# Side-chain changes in an antibody Fv against a DUF3006 protein

The site on the DUF3006 domain-containing protein from Paenibacillus oralis poses a mixed chemical problem. Leucine, isoleucine and phenylalanine lie among charged residues along a helix and its tail, next to strands bearing acidic groups. A binder must cover the nonpolar surface without leaving those charges unpaired and cut off from water.

Target sequence: MGVFKKVKKGIVDRFENEFVVIEFEGSHTKDIPRVMVSPEVAHGDVVELHDGIWQPNRVETEKRRQKIKELEDELFED

Starting Fv: VH: EVQLQESGPGLVKPSETLSLTCTVSGFSVSNYFISWVRQPPGKGLEWLGVMLPSGPTGYNSVFKSRLTISKDNSKNQVSLKLSSVTAADTAVYYCARLDTDINVLAYWGQGTLVTVSS VL: DIVLTQSPDSLAVSLGERATINCRASESPKFSDGELVHWFQQKPGQPPKLLIYRASTRASGIPDRFSGSGSRTDFTLTISSLQAEDVAVYYCHQLRGRPHTFGGGTKVEIK

The predicted pose of the binder on its target:
């Protein structure tokens, strides 16, 4: 199993009052305390742990958004 | 852990509407493509349609006039409705999630058998 | 529609021998830098299990006796040394053109 890759990146699912729900590949969603998540992070962002704080990876986030749009437009839309 | 679970009535009368729910965990339906695929007993797999992350749907034209796929992001669910069913609609119904890195339906539910009986 | 034609419909192979399954597409399912043709294994009472994606890449955890090959419209799944646990129905699947079609399946049995 590719455990090492899953530990390094997450995708933001949603925000709760005290925590951010982050999805990790091959693992369950986890509730991450808000104080450990950069205030710049938004829904659907790709995040990485850096110096104890989950930071947005803007390059990977944009790459993921473009990939999803390409798939929607080319393979899946009516 | 990515999980999908189909649920709904196992028995539906002819001419009525088949209604199923796919409940997912380990990811948000708002971020992924979810397809419905069915398999009549002893037969092959048929793709029915897809719920897009953005909200629109794509349907197999064979089923389009009878098929509705919808989602509820707050419940993490995708639903299937197939109207005017006949015995030909007896099948195991699967929901499956695309792996967007490799472009394949990599994660499948266990499936649920729906029997259309007269 | 991209029609996938599998052959044979069924195949009986002795343990340890090679099994070869063919899938022909009515037009190339090319997308980006590869073909969106995939191979699934299905055992009774179970959902399909991904074996090979994009024609030739083994999915995580799949034994190396499974291999995929082919390009354009002709694709092959090979099981180099059939094991008892490989008795199943095998499907090719394409994701390039809607509807996203499956081949008719190939049942593999022990001879």

All structures and effects described here are predictions, and none draws on a binding measurement. Heavy- and light-chain residues carry the prefixes H: and L:, unprefixed residues belong to the target, and numbering runs sequentially along each chain. Each design is compared with the parent, the best design up to that point.

## 1. Positions 95, 96 and 98 in CDR-L3

The predicted effect of L:L95Q, L:R96S and L:R98K together is negative. In the parent, L:Leu95 and L:Arg96 only graze the target, whereas L:Arg98 lies against Leu75, Phe76 and Glu77, hydrogen-bonds to the Glu77 backbone and pairs with Asp78. Lysine keeps the charge but offers fewer hydrogen bonds. That may matter, but the pose is unreliable and no change is isolated.

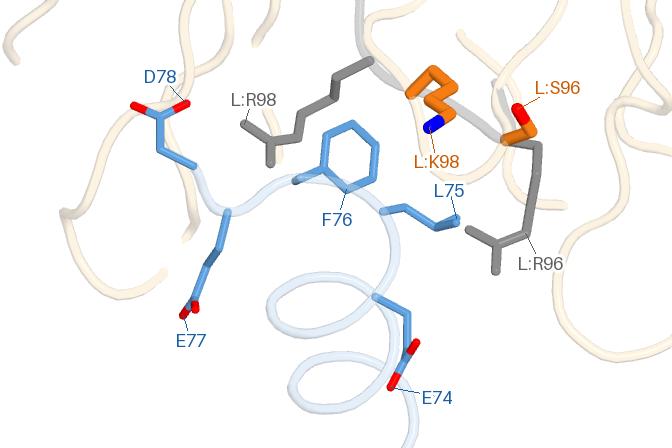
L:R98K and L:R96S laid onto the parent's pose near Glu74 to Asp78, with old side chains gray, new ones orange and target residues blue. These views use one predicted model apiece and draw its polar contacts as dashes; a bond that most other predictions lack is treated as absent in the text.

## 2. Position 33 in CDR-H1

H:F33I is predicted to be harmful. The parent's ring rests on Ile68, Leu71, Glu72 and Phe76. A shorter, branched side chain may fail to span that surface, although no dependable pose is available to confirm this.

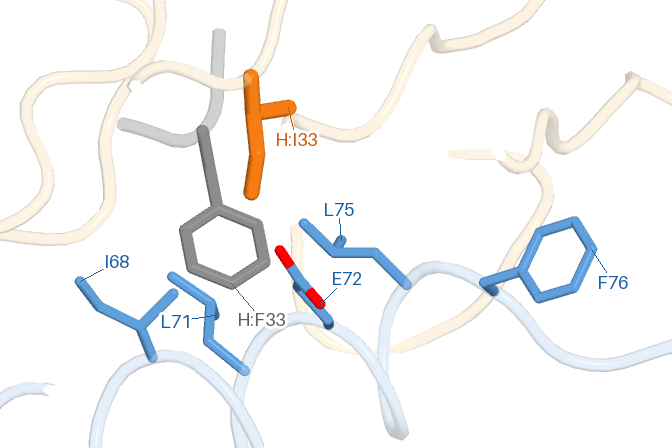
H:F33I beside Ile68, Leu71, Glu72, Leu75 and Phe76.

## 3. Position 31 in CDR-L1

L:F31V is predicted to be harmless, though no improvement. Valine gives up the ring's packing on Glu70, Leu71 and Glu74. The pose shifts, moving H:Phe33 and H:Val50 from Phe76 to Leu75, which may compensate. The parent is kept.

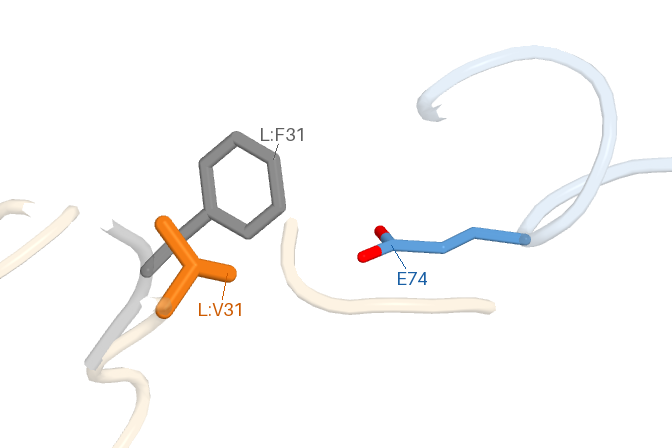
L:F31V near Glu74, with the old binder laid onto the new pose.

## 4. Position 33 in CDR-H1

With H:F33L, the predicted effect is strongly negative, and the Fv cannot be placed with confidence. Leucine is nonpolar like the ring it replaces, so hydrophobicity alone appears insufficient to hold Ile68, Leu71 and Phe76 in this parent.

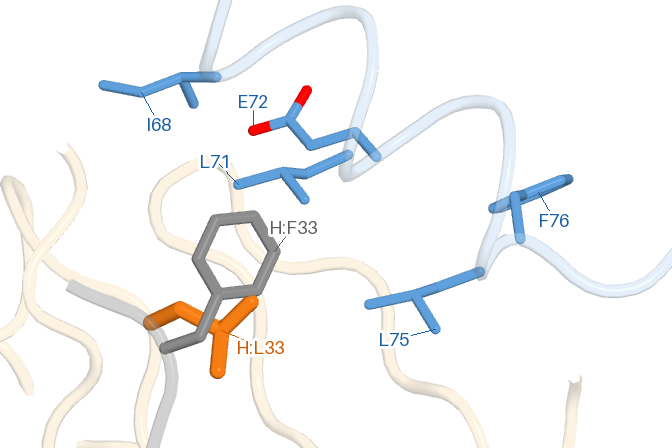
H:F33L near Ile68, Leu71, Glu72, Leu75 and Phe76.

## 5. CDR-H2, CDR-L1 and CDR-L3

Combining H:G58T, L:F31V and L:R98M has a neutral predicted effect, and the parent stays. H:Thr58 only brushes Phe76, and L:Val31 retains just Glu74. L:Met98 still contacts Phe76 but loses arginine's polar bonds. New contacts, including a hydrogen bond from L:Ser32 to Glu74, may offset those losses.

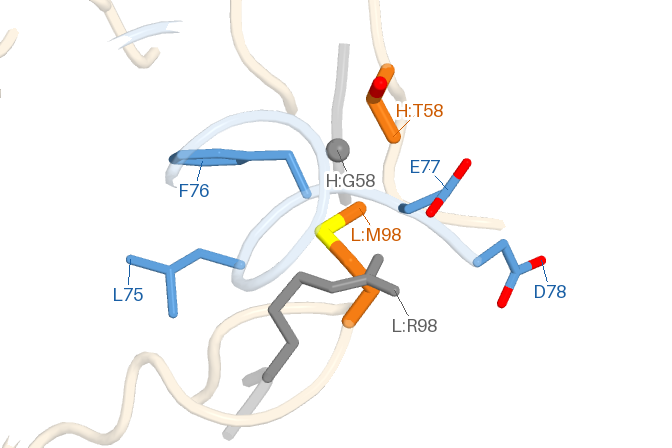
L:R98M and H:G58T with Leu75, Phe76, Glu77 and Asp78.

## 6. Positions 26 and 33 in CDR-H1

H:G26S with H:F33L is predicted to be very harmful, and the pose is uncertain. H:Gly26 lies at the fringe, near Ser27 and Thr29. Since H:F33L alone is similarly damaging, little can be inferred about the serine.

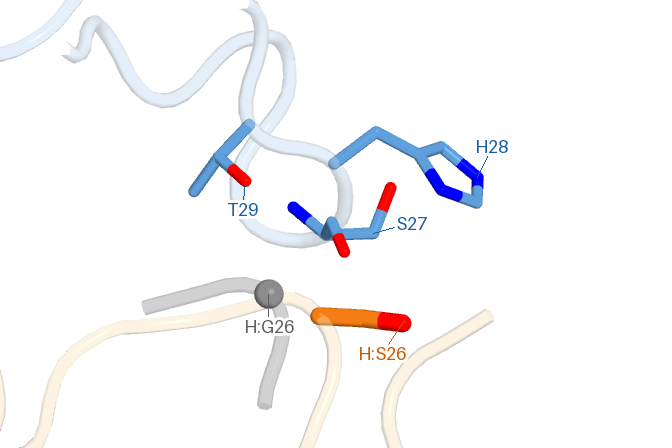
H:G26S near Ser27, His28 and Thr29.

## 7. Position 100 in CDR-H3

H:T100I is predicted to be helpful and gives the new parent. Threonine contacts Leu71. Isoleucine instead packs against Arg64, Lys67 and Ile68 while keeping the backbone hydrogen bond to Lys67. The larger nonpolar group probably suits Ile68 and the hydrocarbon stems of the two basic residues. H:Phe33 and H:Val50 also trade Phe76 for Leu75.

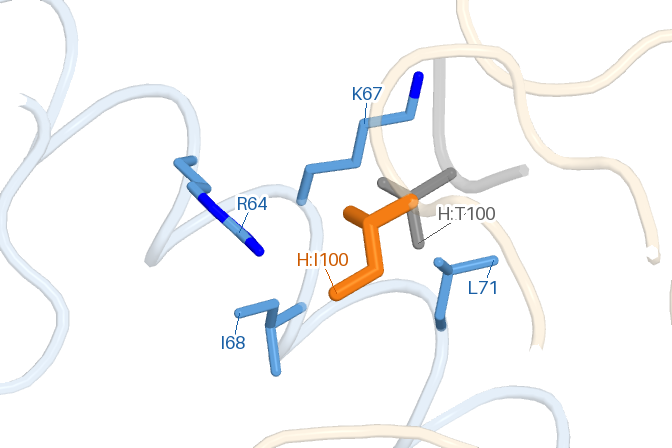
H:T100I among Arg64, Lys67, Ile68 and Leu71.

## 8. CDR-H1 and CDR-H2

For H:F33Y plus H:T57D, the predicted effect is negative. One change adds a hydroxyl to the ring covering Ile68, Leu71 and Leu75, and the other puts an acid near Glu77. Either could be unfavorable, but without a trustworthy pose the cause remains open.

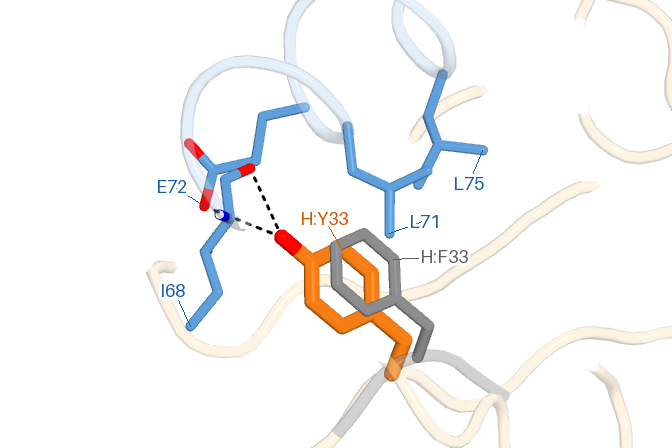
H:F33Y facing Ile68, Leu71, Glu72 and Leu75.

## 9. CDR-H1 and CDR-H2

The pair H:F33M and H:P56W is predicted to be severely harmful. A flexible chain replaces the ring on the helix, and a bulky indole replaces the proline touching Phe76. No reliable pose emerges, and the two effects cannot be separated.

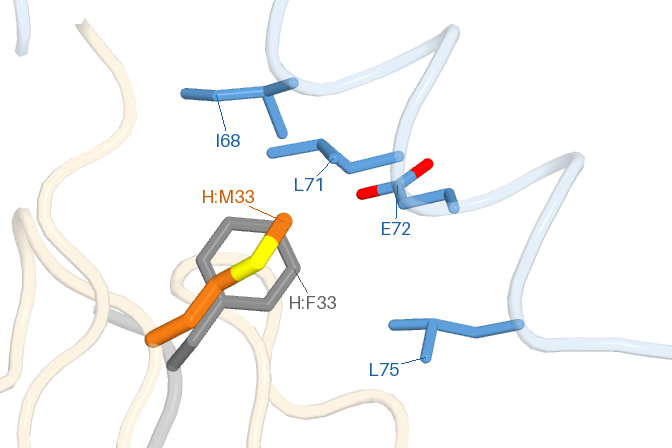
H:F33M with Ile68, Leu71, Glu72 and Leu75.

## 10. Position 98 in CDR-L3

L:R98G has a strongly negative predicted effect and leaves the pose in doubt. In this parent, arginine packs on Leu75 and Glu77, bonds to the Leu75 backbone and forms a salt bridge with Glu77. Given the tolerance of methionine in design 5, lost bulk or added loop flexibility may matter more than lost charge.

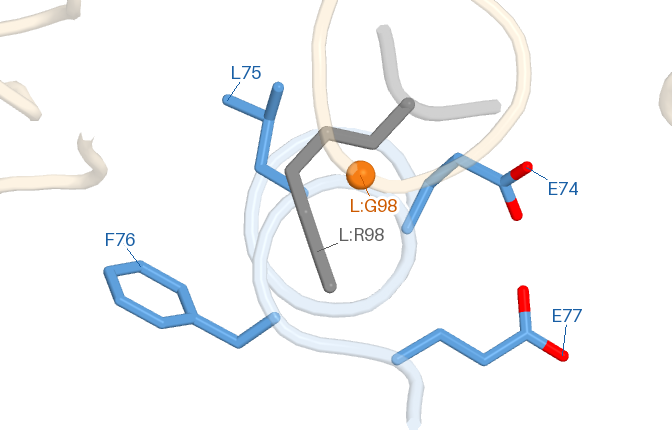
L:R98G beside Glu74, Leu75, Phe76 and Glu77.

## 11. CDR-H1 and CDR-H3

Together, H:G26D, H:R97Y and H:Y107E are predicted to be harmless but bring no gain, so none is retained. H:Tyr97 keeps a hydrogen bond to Ser27 but loses arginine's salt bridge with Glu23, and H:Glu107 gives up tyrosine's packing on Ser27. A new bond from the H:Asp26 backbone to Thr29 may compensate.

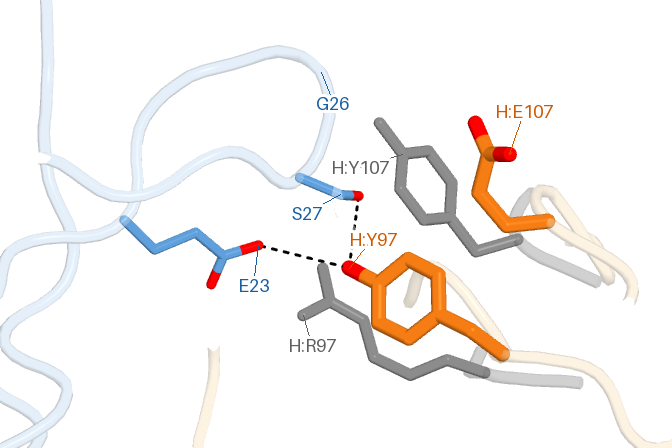
H:R97Y and H:Y107E near Glu23, Gly26 and Ser27.

## 12. CDR-H2 and CDR-L3

The predicted effect of H:P56I with L:H100M is negative. Isoleucine preserves proline's contact with Phe76, but methionine scarcely reaches Leu75, on which histidine rests. H:Leu52 also leaves Leu75, so poorer coverage of that residue is a plausible cause.

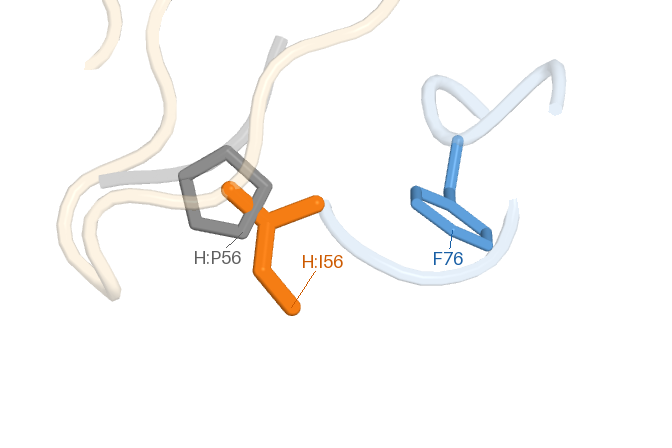
H:P56I next to Phe76.

## 13. CDR-H1 and CDR-H2

H:N31L and H:P53V are jointly predicted to be helpful, and both pass into the parent. Leucine exchanges asparagine's hydrogen bonds to Asp13 for packing on Ile11, Asp13 and His43, and its backbone bonds to Arg64. Valine packs on Ile68 where proline touches Glu72, and supplies a backbone hydrogen bond to Glu72, plausibly through the amide hydrogen that proline lacks. Backbone bonds to Ser27 and His28 also appear, while H:Arg97 loses its Glu23 salt bridge.

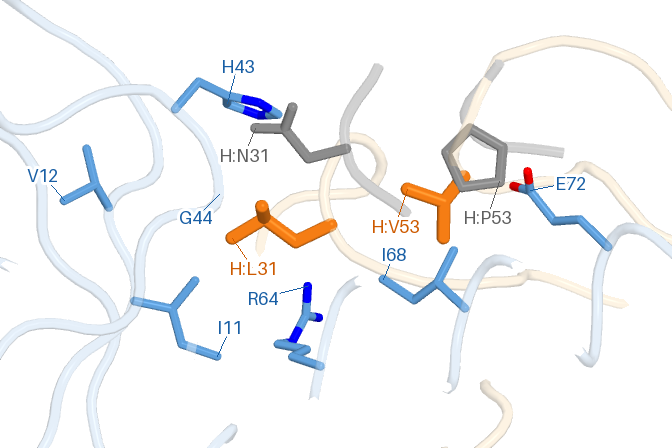
H:N31L and H:P53V with Ile11, Val12, His43, Gly44, Arg64, Ile68 and Glu72.

## 14. CDR-H1 and CDR-H3

Introducing H:F33Y with H:R97N gives a large negative predicted effect. Tyrosine hydrogen-bonds to Glu72 and contacts Phe76 but abandons Ile68, Leu71 and Leu75. Asparagine loses arginine's bond to the Gly26 backbone. The pose shifts, breaking the backbone bonds to Ser27 and His28 and bringing H:Asp101 close to Glu23, where the like charges probably repel.

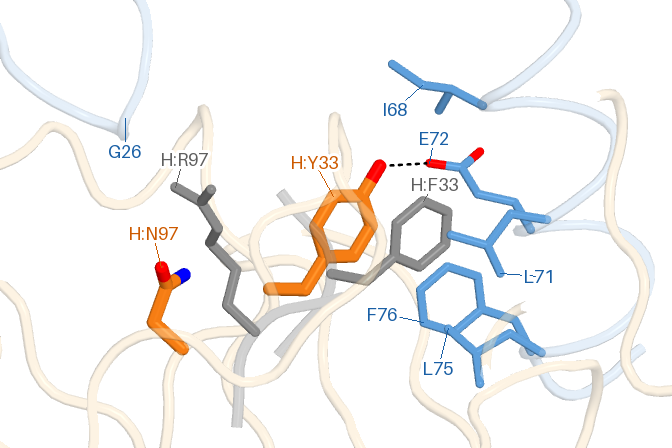
H:F33Y and H:R97N with Gly26, Ile68, Leu71, Glu72, Leu75 and Phe76.

## 15. CDR-H2 and CDR-H3

The set H:L52V, H:P56L and H:L98F is predicted to be harmful. H:Leu56 maintains the Phe76 contact and H:Phe98 gains packing on Leu71. However, H:Val52 keeps only Glu72, losing leucine's reach to Leu75 and Phe76, and H:Trp47 also leaves Leu75. These losses may outweigh the gain.

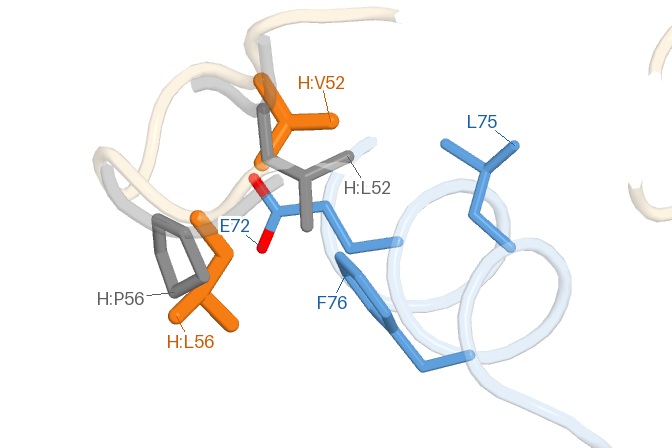
H:L52V and H:P56L near Glu72, Leu75 and Phe76.

## 16. CDR-H1, CDR-H2 and CDR-L1

For H:F33L, H:L52F and L:L36V together, the predicted effect is positive, making this the parent. H:Leu33 only skims the helix, while H:Phe52 covers Glu72, Leu75 and Phe76 as leucine did, and H:Leu98 gains packing on Leu71. L:Val36, like its predecessor, makes no lasting contact. Because H:F33L is damaging in design 4, the new ring may substitute for the old, although no design isolates it and the parent has also changed.

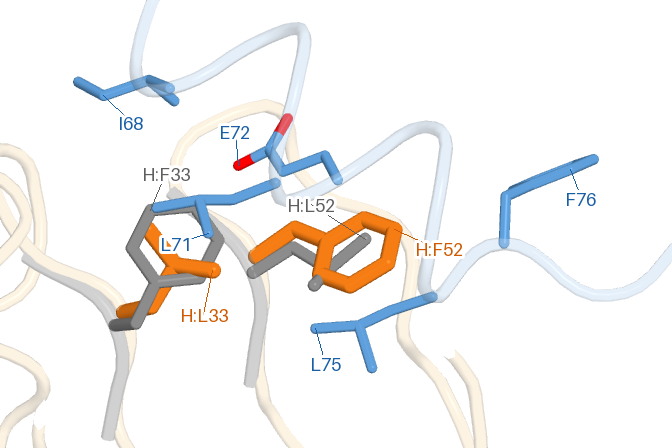
H:L52F and H:F33L with Ile68, Leu71, Glu72, Leu75 and Phe76.

## 17. Positions 96 and 98 in CDR-L3

L:R96H with L:R98D is predicted to be harmful. Histidine reduces a salt bridge with Glu74 to a hydrogen bond. Aspartate loses arginine's packing on Leu75 and Glu77 and replaces the Glu77 salt bridge with a like-charge approach. This acidic stretch probably disfavors the more negative loop.

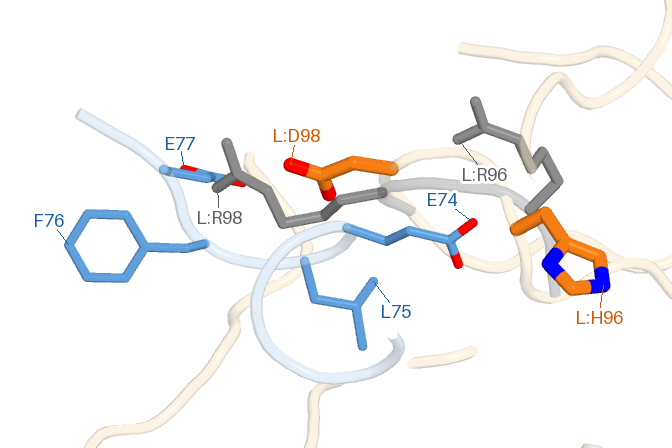
L:R98D and L:R96H facing Glu74, Leu75, Phe76 and Glu77.

## 18. Position 31 in CDR-H1

The reversion H:L31N has a strongly negative predicted effect. Asparagine bonds to the Val12 backbone and keeps the backbone bond to Arg64, but packing on Ile11, Asp13 and His43 disappears, as does the H:Gly26 bond to His28. Recovery of the Glu23 salt bridge does not make up for this. The single change suggests that leucine contributes to the gain in design 13.

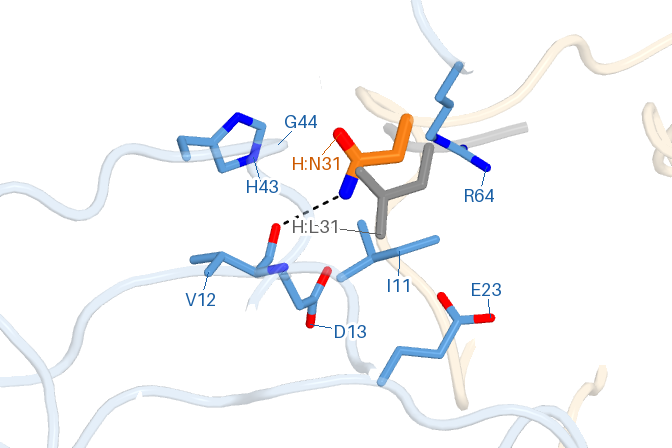
H:L31N with Ile11, Val12, Asp13, Glu23, His43, Gly44 and Arg64.

## Final design and site preferences

Design 16 is the best overall, with a confidently modelled interface and a large predicted improvement over the start. It carries H:N31L, H:F33L, H:L52F, H:P53V, H:T100I and L:L36V.

Final Fv: VH: EVQLQESGPGLVKPSETLSLTCTVSGFSVSLYLISWVRQPPGKGLEWLGVMFVSGPTGYNSVFKSRLTISKDNSKNQVSLKLSSVTAADTAVYYCARLDIDINVLAYWGQGTLVTVSS VL: DIVLTQSPDSLAVSLGERATINCRASESPKFSDGEVVHWFQQKPGQPPKLLIYRASTRASGIPDRFSGSGSRTDFTLTISSLQAEDVAVYYCHQLRGRPHTFGGGTKVEIK

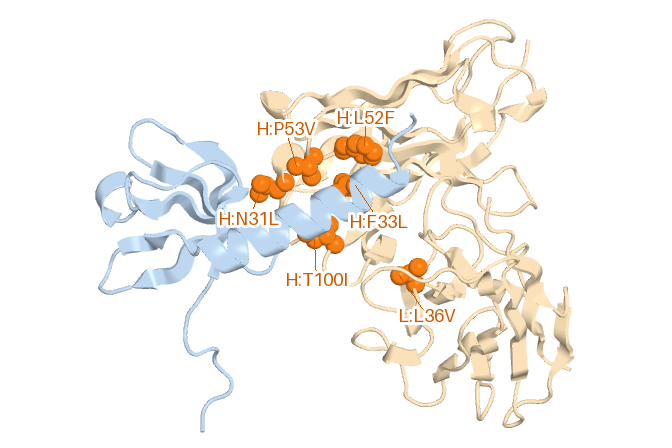
The final complex, with the target pale blue, the binder pale orange and side chains that differ from the start as orange spheres.

The predictions favor nonpolar side chains at two positions tested singly: H:Leu31 against Ile11 and His43, and H:Ile100 against Arg64, Ile68 and Leu71. They also appear to favor an aromatic ring over the Glu72 and Leu75 face, supplied by H:Phe33 or H:Phe52, with H:Val53 on Ile68 and H:Pro56 on Phe76. Along the acidic edge, L:Arg96 and L:Arg98 pair with Glu74 and Glu77, although bulk at L:98 may count for more than charge. L:Phe31 and the Glu23 salt bridge seem dispensable.

The predictions argue against replacing H:Phe33 without a ring nearby, uncovering Leu75, returning H:Leu31 to asparagine, cutting L:Arg98 down to glycine, and placing acids beside Glu23 or Glu77.